Tuning a minibinder against a Salinicola DUF1203 protein

The starting design is a 72-residue minibinder built largely from beta strands. It sits against a DUF1203 domain-containing protein from Salinicola, with its third strand supplying much of the contact.

Target sequence, possibly one domain of the protein: MSFRFVGLDAQSIDFDHLAGRGLATRVTVTPEANLPCRATLNDAEPGSPVWLVHFRHHAVASPYRAGGPIFIAEGATRGVYRHGEVPPSLAKRALALRAYDVTGFLIAATLSHGSDVETAIETLLEDERIDYLHVHYAAPGCFACRVERE

Starting binder: SIKNAEVEVDADQNITVTYTDENGETKTIKGKLQTAYEEPDPDDKSKGEEIYSVKTDDGEYIEFSEDSIYAV

Backbone model:
């Protein structure tokens, strides 16, 4: 069974344009903050600039369409992690997994700690109806990343 | 003033917008979805309209809803 964690492509978003429209805000990570970047799939460095933006992470026609606020580190390079390598932004956090079919309908969902997330993904992907998964941070509820079959 | 604006967005934020213009012609725009947000109807706060912000393949910025499209 093969899958990968895929970060957002920050280069597809013109954050300066969105900021001029009031649709994105640049903020500085406080020294005490642990802000997971949705592009790199790592925590942003304290003191560094990040973008706060509303992101439609599930842009489908189904009732399960969704969006919400996310952080993206300024200048972030897209992270991709294959099976066997858990993204650092997930590894020590409580997660919610949402499994979708090809039409964007929710097939299954489960909770997992980042230390067990790959086993949870493998179990979910035994169901051939599942096309992809979304990972959310369990307590705040925000989108973390996409998981795709490889 | 457009009609029947519909969107398809993939996992890489590629967006295809299809709508009927004022002359009744079907138009298609492709680009990268920048963000989306809901704007309340100024006359009825219980209603909302989803606004999509797109950078077109030609490098222009547009916003659209079910019944409007404009350059920004």
């Amino acid at each position: 069974m093969s899958f990968r964690f895929v970060g957002l492509d920050a280069q597809s978003i013109d954050f300066d344009h969105l900021a001029g429209r009031g649709l994105a805000t640049r903020v500085t990570v406080t020294p005490e903050a642990n802000l997971p970047c949705r592009a790199t799939l790592n925590d942003a460095e304290p003191g560094s600039p990040v973008w706060l933006v509303h992101f439609r992470h599930h842009a489908v026609a189904s009732p399960y369409r969704a969006g919400g606020p996310i952080f993206i580190a300024e200048g972030a390079t897209r992270g991709v992690y294959r099976h066997g390598e858990v993204p650092p932004s997930l590894a020590k956090r409580a997660l919610a997994l949402r499994a979708y079919d090809v039409t964007g309908f929710l097939i299954a969902a489960t909770l997992s700690h980042g230390s067990d997330v790959e086993t949870a993904i493998e179990t979910l992907l035994e169901d051939e109806r599942i096309d992809y998964l979304h990972v959310h941070y369990a307590a705040p509820g925000c989108f973390a990343c996409r998981v795709e079959r490889e | 003033s457009i009609k029947n604006a519909e969107v398809e967005v993939d996992a890489d934020q590629n967006i295809t917008v299809t709508y009927t213009d004022e002359n009744g012609e079907t138009k298609t725009i492709k680009g990268k979805l920048q963000t989306a947000y809901e704007e309340p109807d100024p006359d009825d706060k219980s209603k909302g309209e989803e606004i999509y912000s797109v950078k077109t393949d030609d490098g222009e910025y547009i916003e659209f809803s079910e019944d409007s499209i404009y350059a920004v």

On that strand, Q34 hydrogen-bonds to the backbone of target S12 and D14, and T35 to that of target H54, while T35 and Y37 cover target L23. Binder D12, E50 and E63 form salt bridges with target R78, R56 and R21, respectively. All structures and binding effects here are computed, and only experiments could confirm them.

Each mutant is made from the working design, the best so far, and compared with it. Mutations always refer to the binder.

1. What does K55D do on strand 4? Result: The mutant ranks far lower. K55 only grazes target D14, and with aspartate there the binder cannot be placed reliably. Repulsion between the two acidic side chains is a plausible cause.

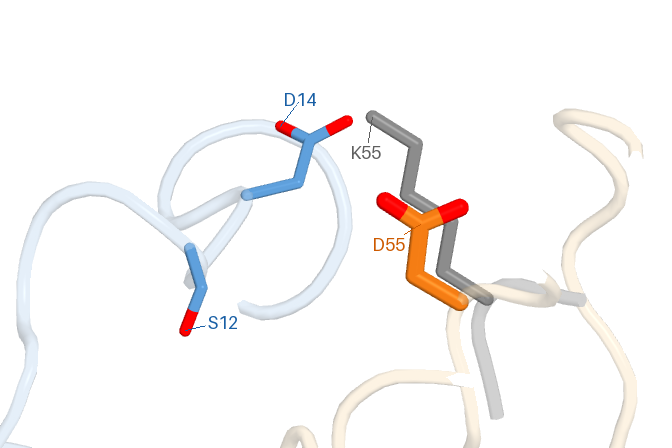
K55D near target S12 and D14, with the old side chain in gray, the new one in orange and target residues in blue. These views use one predicted model apiece and draw its polar contacts as dashes; the discussion ignores those that don't recur across predictions.

2. How does Q13L+A36L+E50V fare? Result: The combination is predicted to be very damaging. Q13, on strand 2, normally rests against target F55, while A36 and E50 meet target R56. Valine cannot keep the salt bridge, but with three mutations and no dependable model of the complex, the cause stays open.

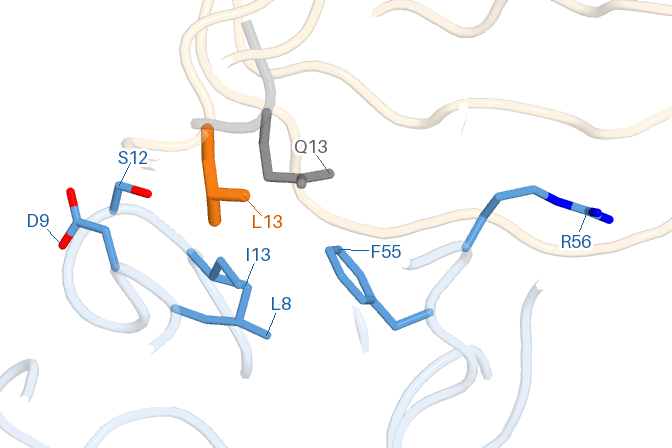
Q13L with target residues including F55 and R56.

3. What about Q34Y+A36L, both on strand 3? Result: Predicted affinity decreases, and the binder's position becomes uncertain. Tyrosine lacks the amide that lets Q34 bond to the target backbone, and leucine adds bulk beside target R56. Either could be responsible.

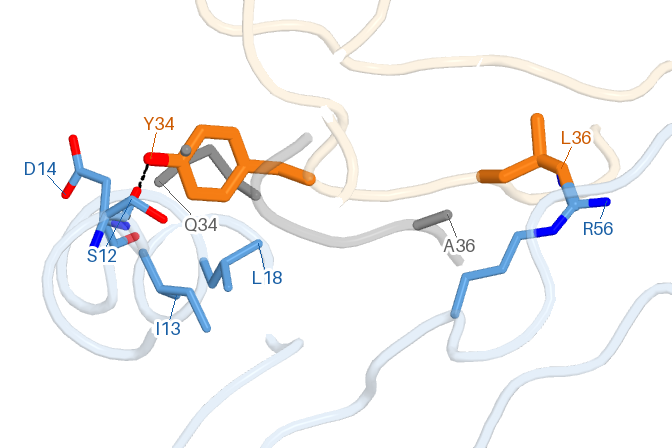
Q34Y and A36L with target S12, D14, L18 and R56.

4. What follows from V9F+Q13E+Y61N? Result: The mutant ranks much lower, with no trustworthy binding arrangement. It alters V9 against target A59, Q13 against target F55, and Y61, which hydrogen-bonds to target D14 and leans on target H17. Asparagine may be too short to replace the tyrosine, though that mutation is not tested alone.

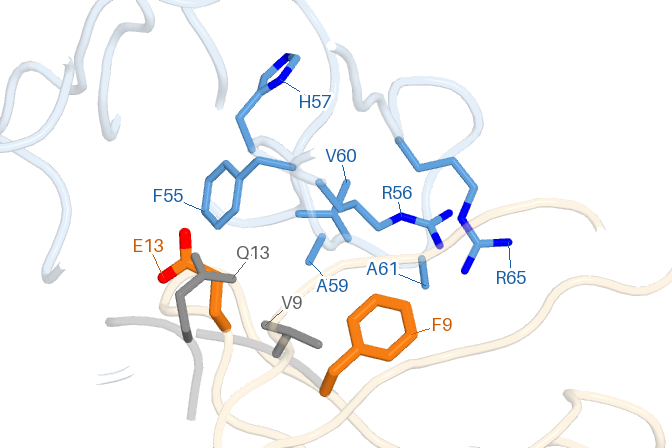
Q13E and V9F with target residues including F55 and A59.

5. How does the interface take Q13H+E50R? Result: Predicted affinity decreases sharply, and the model settles on no clear placement. Arginine puts a positive charge where E50 paired with target R56, so repulsion is a reasonable guess. A histidine ring beside target F55 may also contribute.

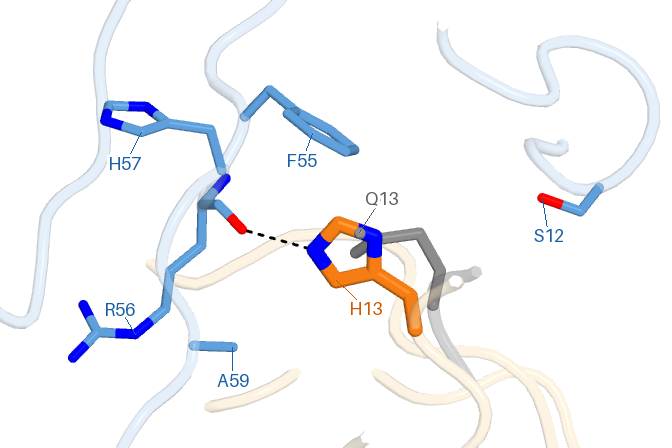
Q13H with target residues including F55, R56 and A59.

6. What happens with A11L+Q34L? Result: The pair is predicted to be very harmful, leaving the complex poorly defined. A11 sits in a loop against target R146, where leucine may not fit. At position 34, leucine could in principle touch target L18, but its side chain cannot form hydrogen bonds.

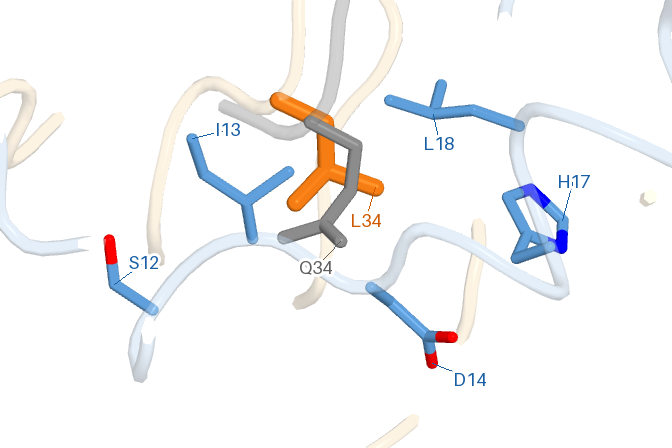
Q34L with target S12, D14, H17 and L18.

7. What is the effect of G48K on strand 4? Result: The mutant ranks higher and becomes the working design. Neither residue makes lasting contact with the target, and T35 actually loses its touch on target L18, so the interface does not explain the gain. Replacing a flexible glycine may steady the strand.

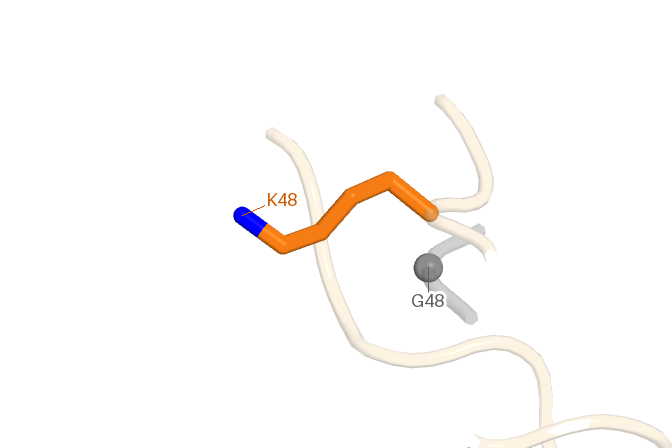
G48K, with no target residue close enough to draw.

8. Where does A11G+Q34R+E63Q land? Result: It ranks far below the working design, without a credible docked structure. Glycine removes the methyl group beside target R146, arginine replaces the amide of Q34, and glutamine gives up the charge that pairs E63 with target R21. Their effects cannot be separated.

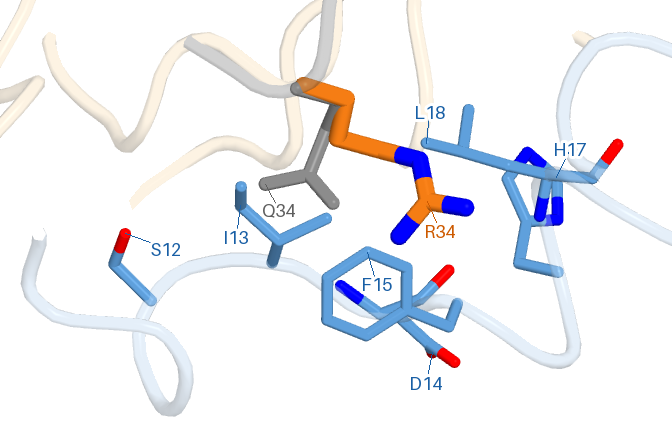
Q34R laid onto the earlier design's pose, near target S12, D14, H17 and L18.

9. What does L33Q change on strand 3? Result: It is predicted to be tolerated, ranking about level, and is not carried forward. Leucine only brushes target A59, whereas glutamine lies against target F55 and R56 and hydrogen-bonds to the latter's backbone. Elsewhere, Q13 bonds to the backbone of target D9, and T35 gains contact with target L18 and L23. More contacts need not mean a higher rank.

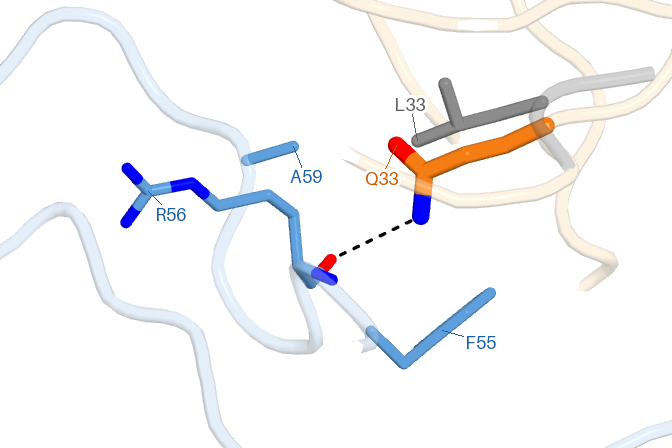
L33Q with target F55, R56 and A59.

10. How does A36S+S53H perform? Result: Predicted affinity increases greatly, and both mutations join G48K in the working design. On strand 4, S53 scarcely reaches target L18, but the larger histidine hydrogen-bonds to target H17 and rests on target L23. Position 36 keeps a hydrogen bond to target H54 while losing its packing against target R56. Elsewhere, T35 gains contact with target L18 and L23, E66 pairs with target R65, and Y61 no longer presses against target D14. Histidine's polar ring seems suited to this partly polar, partly greasy patch, but the credit belongs to the pair.

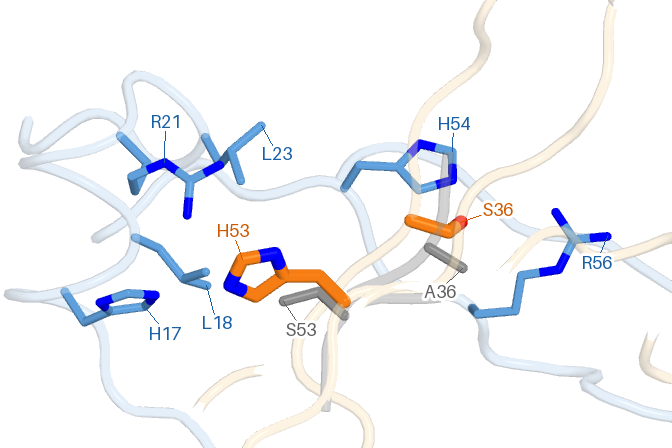
A36S and S53H with target H17, L18, L23, H54 and R56.

11. What comes of Q34V+Y61I? Result: The mutant ranks much lower and has no reliable fit to the target. Both original residues hydrogen-bond to target D14, Q34 through that residue's backbone. Branched hydrocarbon side chains cannot do so, which may leave this polar patch without partners.

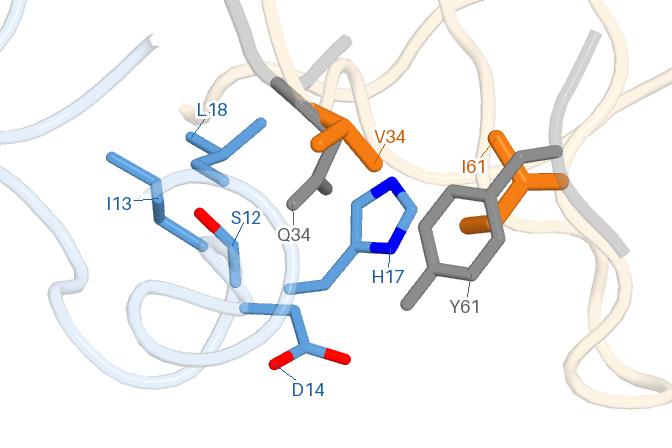
Q34V and Y61I laid onto the earlier design's pose, near target S12, D14, H17 and L18.

12. What about K55E+Y70W? Result: These mutations are predicted to be harmful. In the working design, K55 forms a salt bridge with target D14, while Y70, on strand 6, bonds to the backbone of target V60 and touches target A61. Neither replacement stays in contact. H53 packs more widely, but the S36 bond to target H54 and the E66 bridge to target R65 disappear. The outcome fits the charge argument from K55D, although tryptophan may share the blame.

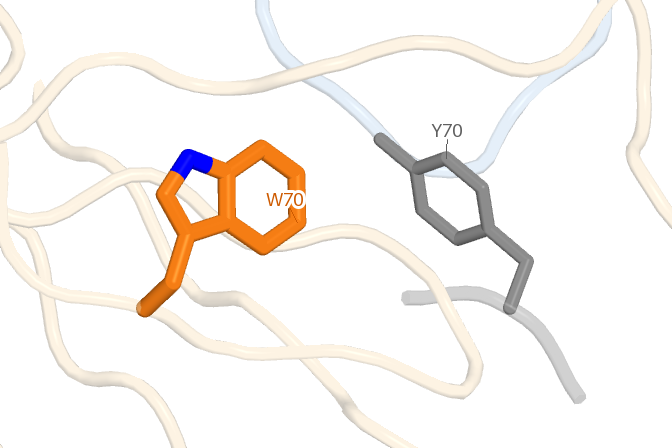
Y70W, with the old binder laid onto the new pose and no target residue close enough to draw.

13. How does Q34S+Y70F compare? Result: Predicted affinity decreases steeply, and the binding mode is left unresolved. Serine is polar but may be too short to reach the backbone of target S12 and D14. Phenylalanine lacks the hydroxyl that presumably links Y70 to target V60.

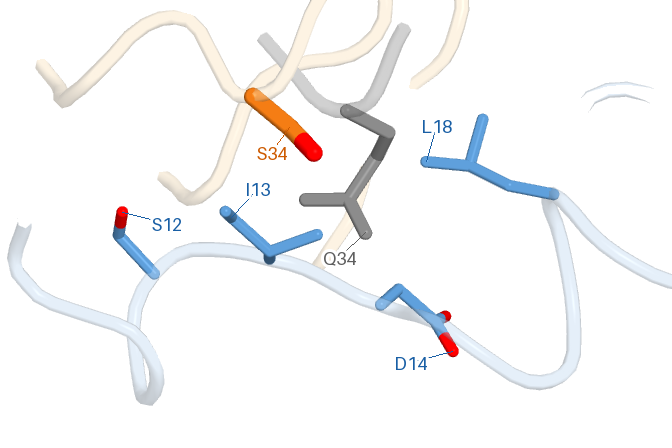
Q34S with target S12, I13, D14 and L18.

14. What does E50Q+K55R+E66W do? Result: The mutant ranks lower. Q50 still hydrogen-bonds to target R56 but lacks the charge for a salt bridge. R55 bonds to the backbone of target S12 instead of pairing with target D14, and W66, in a loop, gives up bridges to target R56 and R65. Losing these charge pairs together probably outweighs a new H53 contact with target L18.

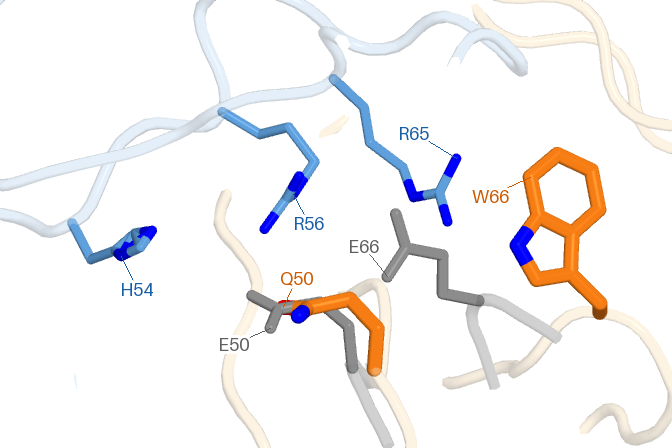
E50Q and E66W with target H54, R56 and R65.

15. What happens with V9Y on strand 1? Result: It is predicted to be damaging. Tyrosine touches target A59 just as valine does, so the ring gains no new partner. The E66 bridge to target R65 also drops out, but the contacts offer no firm explanation.

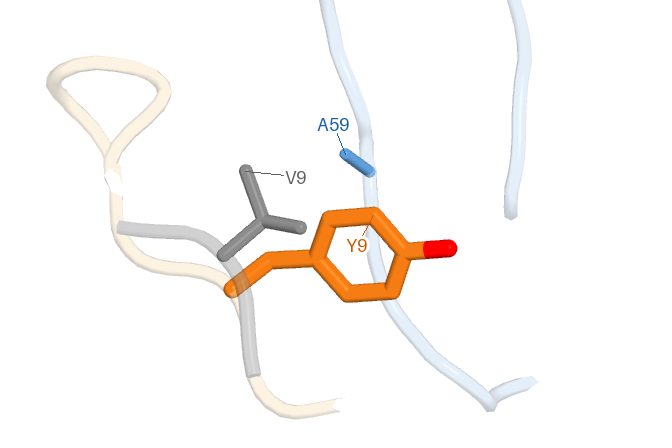
V9Y beside target A59.

16. How does D12Q+E50Q fare? Result: It ranks far lower, and the binder cannot be positioned with any certainty. The two acids pair with target R78 and R56, respectively. Neutral glutamines can still hydrogen-bond, so the loss suggests that charge matters at one or both sites.

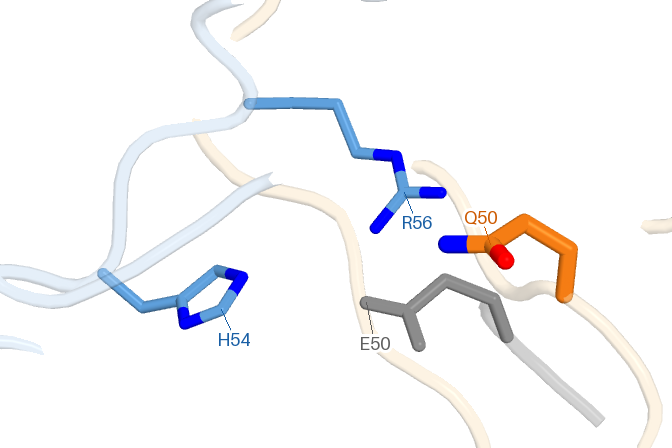
E50Q laid onto the earlier design's pose, near target H54 and R56.

17. What is the effect of T26E+E49I+F64L, on strands 3, 4 and 5? Result: The combination is predicted to be advantageous and becomes the working design. None of these positions holds a contact with the target, before or after. H53 and V72 now lie against target R21, while the E66 bridge to target R65 is lost. A subtle adjustment of the binder's fold could be responsible, but no single mutation can be credited.

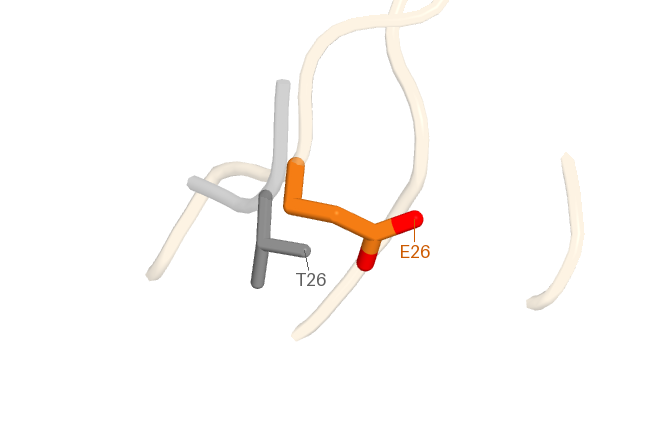
T26E, with no target residue close enough to draw.

The best design overall carries T26E+A36S+G48K+E49I+S53H+F64L. It ranks far higher than the start, and its interface is predicted with confidence.

Final binder: SIKNAEVEVDADQNITVTYTDENGEEKTIKGKLQTSYEEPDPDDKSKKIEIYHVKTDDGEYIELSEDSIYAV

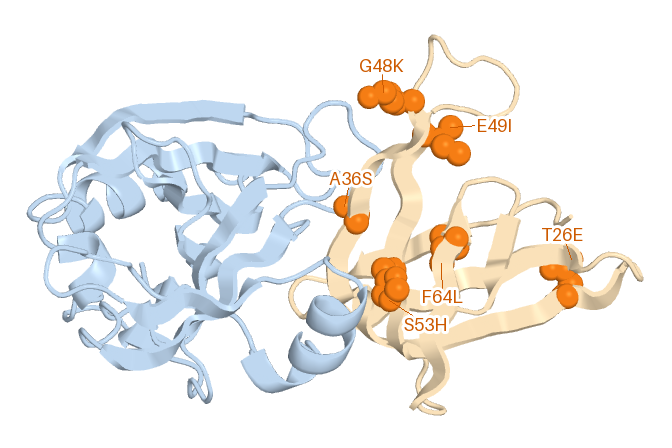
The final complex, with the target in pale blue, the binder in pale orange and side chains that differ from the start as orange spheres.

So what does this target want? The predictions favor a polar strand 3 with nonpolar support. Q34 bonds to the backbone of target S12 and D14, while T35 and Y37 cover the patch formed by target L18 and L23. Every mutant that replaces Q34 ranks lower, although each carries other mutations too. The largest gain pairs a small polar residue, S36, which bonds to target R56 in the final model, with H53, which meets target H17, R21 and L23.

Around this core, the models favor complementary charges: acids at binder positions 12, 50 and 63 for target R78, R56 and R21, and lysine at 55 for target D14, which also takes a hydrogen bond from Y61. Compact V9 and A11 appear to suit target A59 and R146, with Q13 against target F55. Positions outside the interface can bring predicted gains as well.

The clearest things to avoid, on these predictions, are aspartate at 55 and tyrosine at 9, each tested alone. Combined mutations also argue against removing the charge at 50 or replacing Q34, Y61 or Y70.